# Editing a minibinder against an HxlR-type helix-turn-helix protein

The target is an HTH hxlR-type domain-containing protein from Bacteroidota: MRKTNSTNSLNEQVLAAHCGVTFAMTLLTGRWKINVLWMLKNGVNRYGQLKNKIAGISEKMLTERLRELEAEGLVIRKDLQTIPPHVEYELSEAGRLLAPILDQLSDWGDEVRFLVPAQSTN

The starting binder has 65 residues: DPVARYLDELFEEASERLIEALRRGASEDEIEEAGDAVIEAMVLQELYRRRRAAASGEGSSRASQ

Co-folded model of the target and the binder:
Amino acid sequence: MRKTNSTNSLNEQVLAAHCGVTFAMTLLTGRWKINVLWMLKNGVNRYGQLKNKIAGISEKMLTERLRELEAEGLVIRKDLQTIPPHVEYELSEAGRLLAPILDQLSDWGDEVRFLVPAQSTN
Amino acid sequence: DPVARYLDELFEEASERLIEALRRGASEDEIEEAGDAVIEAMVLQELYRRRRAAASGEGSSRASQ
């Protein structure tokens, strides 16, 4: 019984994480999905607030992203059943597990934008 | 921790590739691919951190060796 290769051990650990990475990527890719998750993580929980704070998102796109995230189990839609109607959105337990990645993306983006040309409207 | 350092290097390399592609004005496809690589590296780092934390926490409360 011999296990001697440090490269082999490293590859095994990376491969063990691969299924989780593939799954996470299916949840995180898609225009505006990360933006919605970020806003919810930071307490922006009403449709109108989300629409106003996410620059460039249309009502159609926001509605679709919220439905997708709800279907994927990352977002909970709460109809408080008041008059007038009051609906809130929040991260589920599964959605809250993404918080460290969302924080890392935000920090990285803040650094990178100073390292590249101001994004022109190509 | 050599695994953590390797994963940090993977992330840095992906980030550098994306930055260079942006500076060069690369195609939208190349930029998207490079951006996906950065996100994948971040996810891998986080999943590894969680596996380490779980192993340490279970070792302190229940056997995890």

The site is mostly helical. It combines hydrophobic target residues such as Val21, Met25, Leu28, Ile101, Leu105 and Trp108 with the polar Gln13 and Gln104. All structures and binding effects here are computed, not measured. Each variant is compared with the template, meaning the best design so far.

## Tyr6Phe

With Tyr6Phe, the binder may well bind much as before, according to the prediction. The edit removes a hydroxyl from binder helix 1. Neither version has a reliable placement on the target, so there are no contacts to compare, and Tyr6 stays.

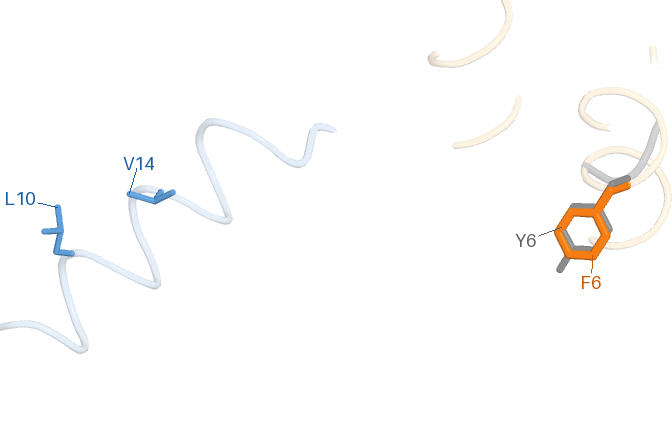
Tyr6Phe, with the old side chain in gray, the new one in orange, and target Leu10 and Val14 in blue. In every panel, a dashed line is a polar contact in that particular model; the discussion ignores those that don't recur across predictions.

## Ile19Lys

Ile19Lys appears to impair predicted binding. It replaces a hydrophobic side chain on helix 1 with a charged one, but neither design docks convincingly, so contacts cannot explain the loss. Ile19 stays.

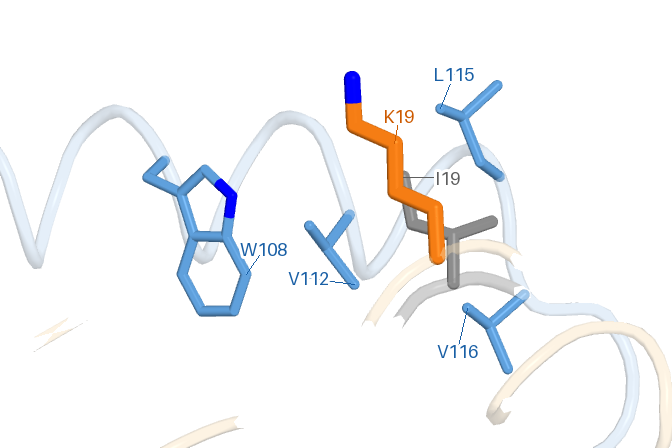
Ile19Lys with target Trp108, Val112, Leu115 and Val116.

## Ile39Leu

Carrying Ile39Leu, the binder is predicted to form a stronger interaction than the template does. It now takes a defined pose, with Leu39 on helix 2 resting against target Met25, Leu28 and Leu105. Leucine branches farther from the backbone than isoleucine, which may suit both the helix and this hydrophobic patch. The edit is carried forward.

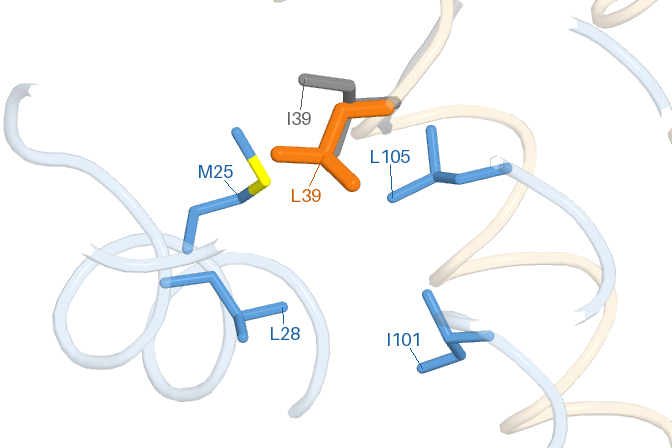
Ile39Leu with target Met25, Leu28, Ile101 and Leu105.

## Met42Val

The modelled interaction of the Met42Val variant gains a great deal of strength over the template. On helix 2, methionine lies against target Gln104, Leu105 and Trp108, while valine trades the Trp108 contact for Ile101. Binder Leu39 also loses target Leu105. A compact hydrophobic side chain may let the helix seat better. This variant becomes the template.

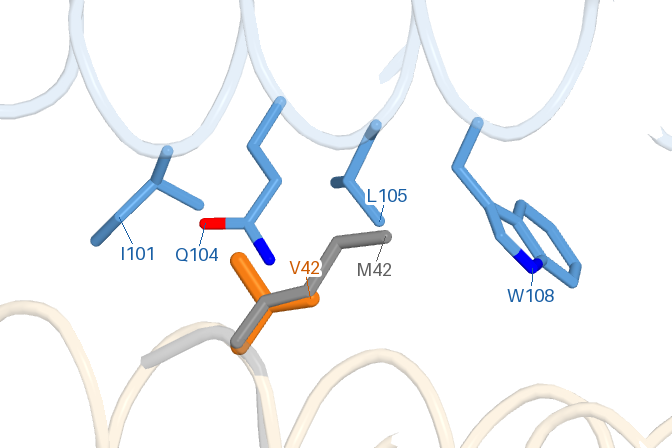
Met42Val with target Ile101, Gln104, Leu105 and Trp108.

## Gln45Tyr

With Gln45Tyr, the binder's predicted hold on the target loosens. Gln45 on helix 2 hydrogen-bonds to target Gln104, whereas tyrosine finds no lasting partner. The bulky ring probably cannot reproduce that pairing of glutamines, and the edit is dropped.

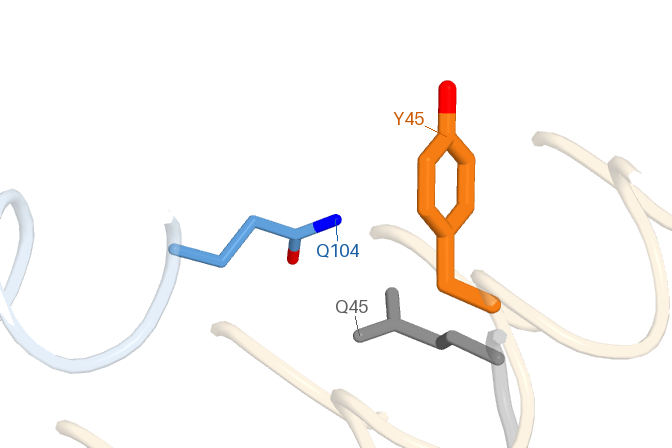
Gln45Tyr with target Gln104.

## Tyr48Leu

With Tyr48Leu, the modelled binder may well bind less avidly. Tyr48, farther along helix 2, both leans on target Gln13 and hydrogen-bonds to it. Leucine has no ring or polar group and keeps neither contact, which plausibly explains the loss. Tyr48 stays.

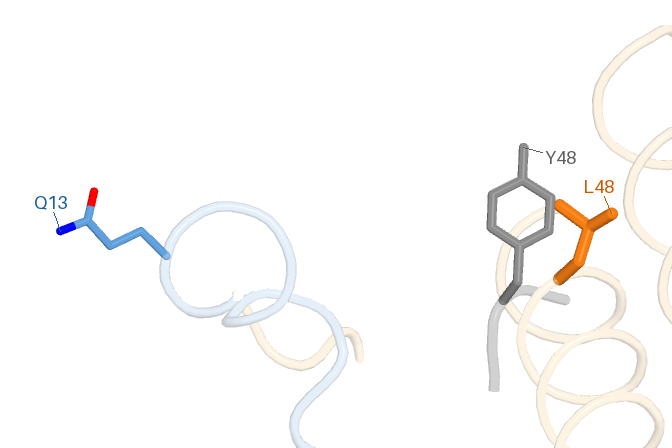
Tyr48Leu with target Gln13.

## Glu40Ala

Glu40Ala appears to weaken computed binding. Glu40 on helix 2 lies across target Val21 and Met25, but alanine reaches only Met25, and binder Arg51 loses target Ala17. The cost could come from shorter reach, lost charge or both. The template is unchanged.

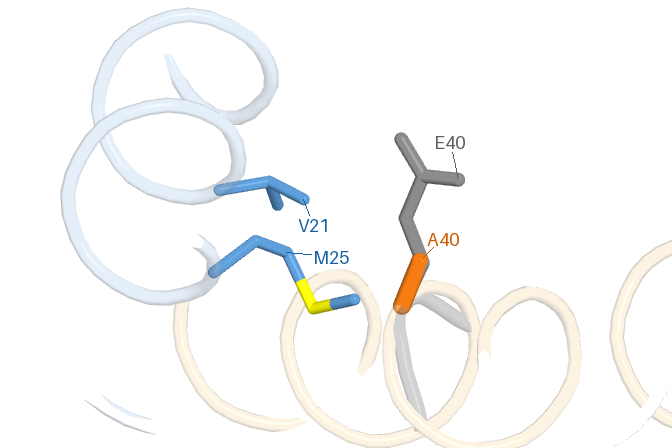
Glu40Ala with target Val21 and Met25.

## Leu44Ile

Carrying Leu44Ile, the binder forms an interaction expected to roughly match the template's. Either side chain meets target Val21 from helix 2. Binder Arg49 gains a hydrogen bond to target Gln104, while binder Tyr6, Val43 and Tyr48 lose their packing against target Val14, Ile101 and Gln13, respectively. These shifts may cancel out, and the edit is not kept.

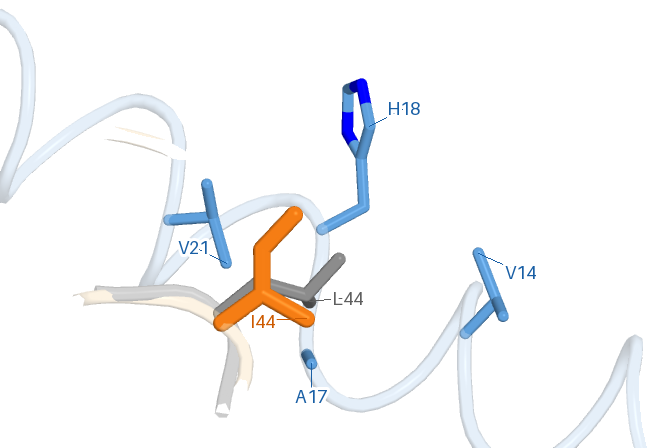
Leu44Ile with target Val14, Ala17, His18 and Val21.

## Val38Trp

The predicted interaction of the Val38Trp variant is far weaker than the template's. Val38 on helix 2 sits against target Trp108, and with tryptophan there the binder no longer has a dependable pose. There is probably too little room for so large a ring. Val38 stays.

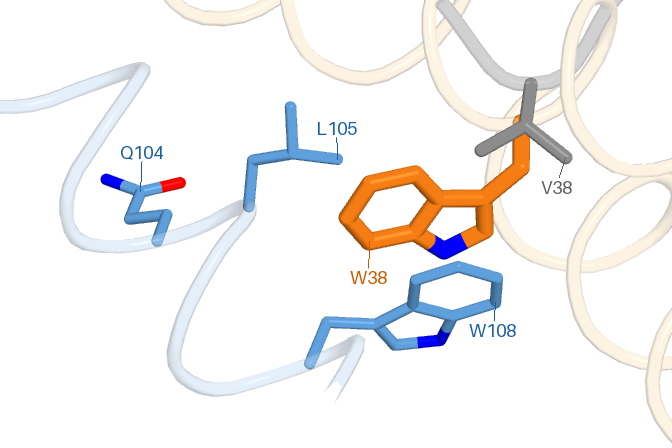
Val38Trp with target Gln104, Leu105 and Trp108.

## Ser15Asp

With Ser15Asp, the binder's computed hold loosens sharply. Ser15 on helix 1 tucks against target Trp108 and hydrogen-bonds to it, while the aspartate variant cannot be placed reliably. Burying a larger, charged group beside the indole is likely costly. Ser15 stays.

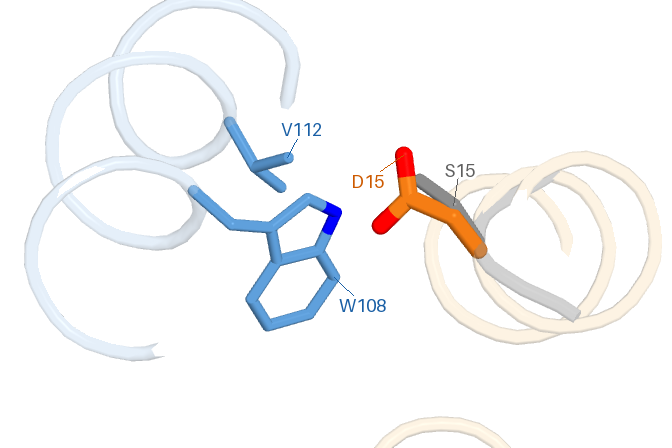
Ser15Asp laid onto the earlier design's pose, with target Trp108 and Val112.

## Arg51Ala

With Arg51Ala, predictions suggest the binder may well bind far less avidly. Arg51, late in helix 2, rests on target Ala16 and Ala17. Alanine makes no persistent contact, and binder Tyr6 also loses target Val14. Arginine's long side chain may anchor this end of the interface, and it is retained.

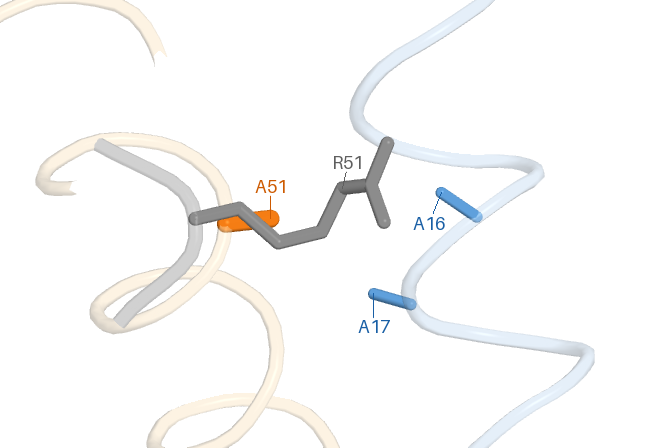
Arg51Ala with target Ala16 and Ala17.

## Glu40Leu

Glu40Leu appears to impair predicted binding severely. Leucine might seem a natural partner for target Val21 and Met25, which the glutamate touches, yet the variant has no settled pose. Since alanine also does worse, polarity or charge may matter here, though the contacts do not show why. Glu40 stays.

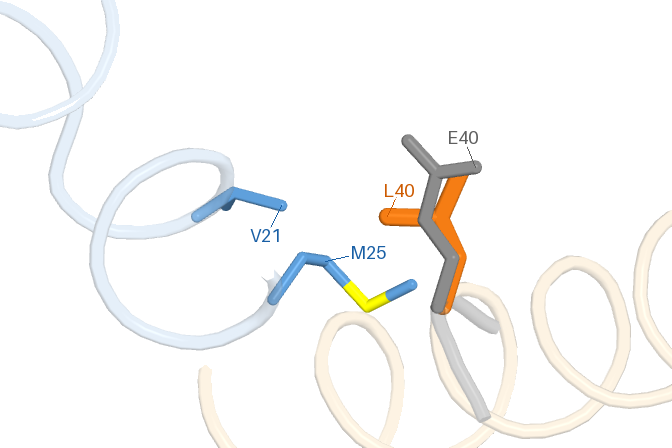
Glu40Leu with target Val21 and Met25.

## Phe11Leu

Carrying Phe11Leu, the binder forms a weaker modelled interaction than the template. Phe11 on helix 1 presses against target Trp108, while leucine has no consistent contact. Binder Leu39 regains target Leu105, but that apparently cannot make up for the missing ring. The edit is dropped.

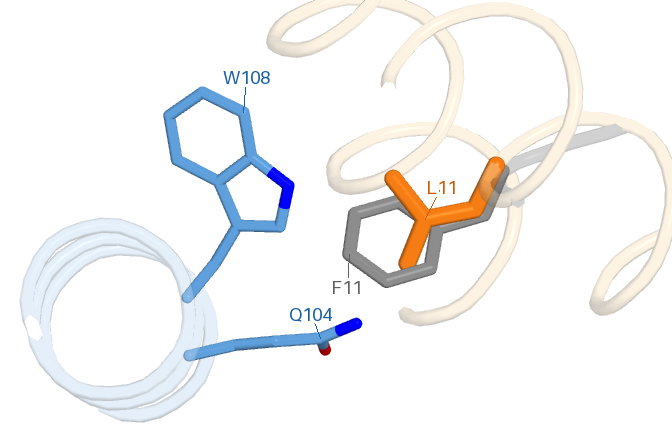
Phe11Leu with target Gln104 and Trp108.

## Leu44Ser

The interaction made by the Leu44Ser variant is predicted to gain strength over the template. Leucine sits against target Val21, which serine only grazes, and binder Tyr48 loses its packing against target Gln13. These contacts do not explain the gain. As the similarly sized isoleucine makes little difference, reduced bulk or added polarity may be what helps. This variant becomes the template.

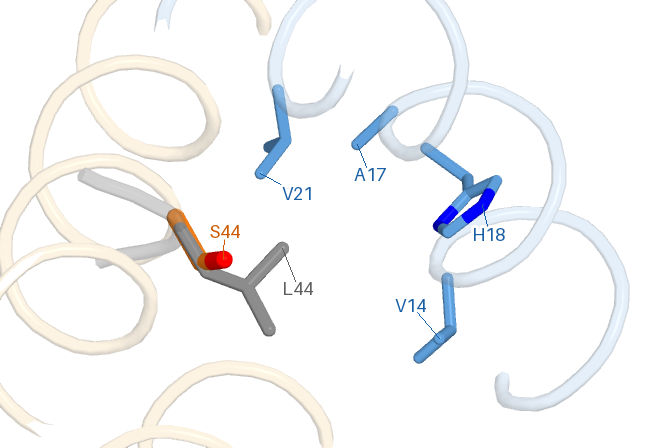
Leu44Ser with target Val14, Ala17, His18 and Val21.

## Gln45Leu

With Gln45Leu, the binder's hold is expected to loosen. The hydrogen bond to target Gln104 disappears, and leucine offers no stable contact in its place. Together with the tyrosine result, this suggests that glutamine's amide is what counts. Gln45 stays.

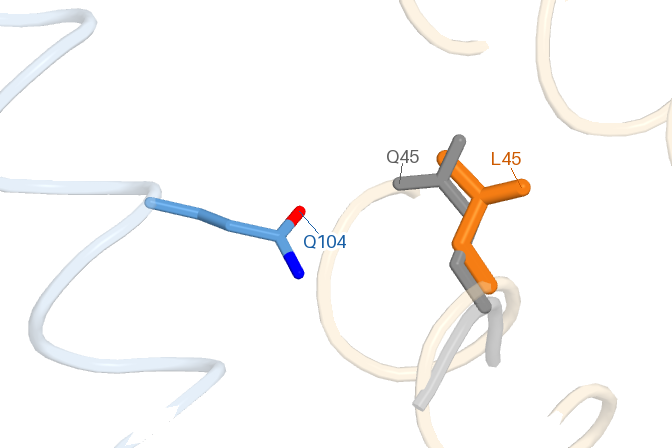
Gln45Leu with target Gln104.

## Phe11Lys

With Phe11Lys, the modelled binder may well bind less avidly. Lysine still lies against target Trp108, and binder Ile19 and Asp36 pick up target Leu115 and Thr29, respectively. However, binder Gln45 loses its hydrogen bond to target Gln104. Since leucine also falls short, position 11 seems to prefer an aromatic ring. Phe11 stays.

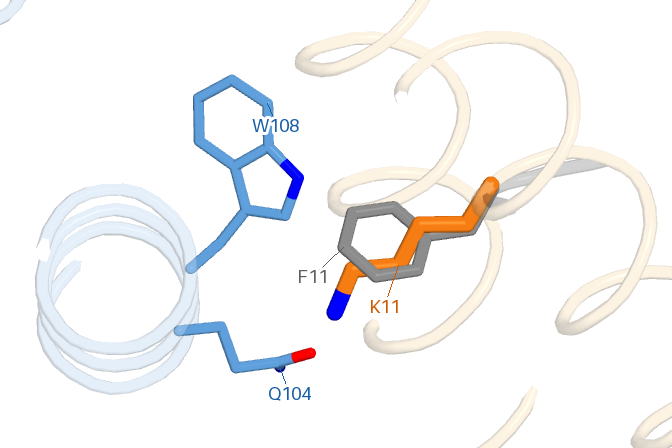
Phe11Lys with target Gln104 and Trp108.

## Ile39Leu/Met42Val/Leu44Ser

The best design overall carries Ile39Leu/Met42Val/Leu44Ser. It is predicted to bind far better than the start, and its interface is modelled with confidence.

Its sequence is: DPVARYLDELFEEASERLIEALRRGASEDEIEEAGDAVLEAVVSQELYRRRRAAASGEGSSRASQ

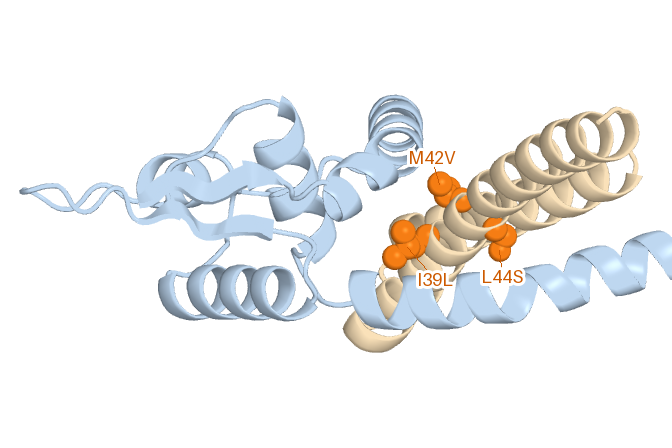
The final complex, with the target in pale blue, the binder in pale orange, and the Ile39Leu/Met42Val/Leu44Ser side chains as orange spheres.

## What this target wants

The predictions favor modestly sized hydrophobic side chains in the middle of binder helix 2. Leu39 meets target Met25, Leu28 and Ile34, while Val42, the source of the largest gain, meets target Ile101, Gln104 and Leu105. Around them, the preferred choices are glutamate at 40, a small polar serine at 44, glutamine at 45 to hydrogen-bond with target Gln104, and a long arginine at 51 to reach target Ala16 and Ala17. Tyrosine is favored over leucine at 48, although that comparison predates Leu44Ser, which removes its packing against target Gln13.

Target Trp108 is the other focus, surrounded by the binder's aromatic Phe11, small hydrogen-bonding Ser15, and aliphatic Leu18 and Val38. Nearby, binder Ile19 covers target Val112 and Val116. Binder Arg23 and Arg50 hydrogen-bond to the backbone of target Leu115 and Leu97, respectively, though no variant tests them.

The predictions argue most strongly against a bulky ring at 38, aspartate at 15, leucine at 40 and trimming 51 to alanine. Although the site is largely hydrophobic, they favor keeping the binder's polar side chains at 15, 40 and 45.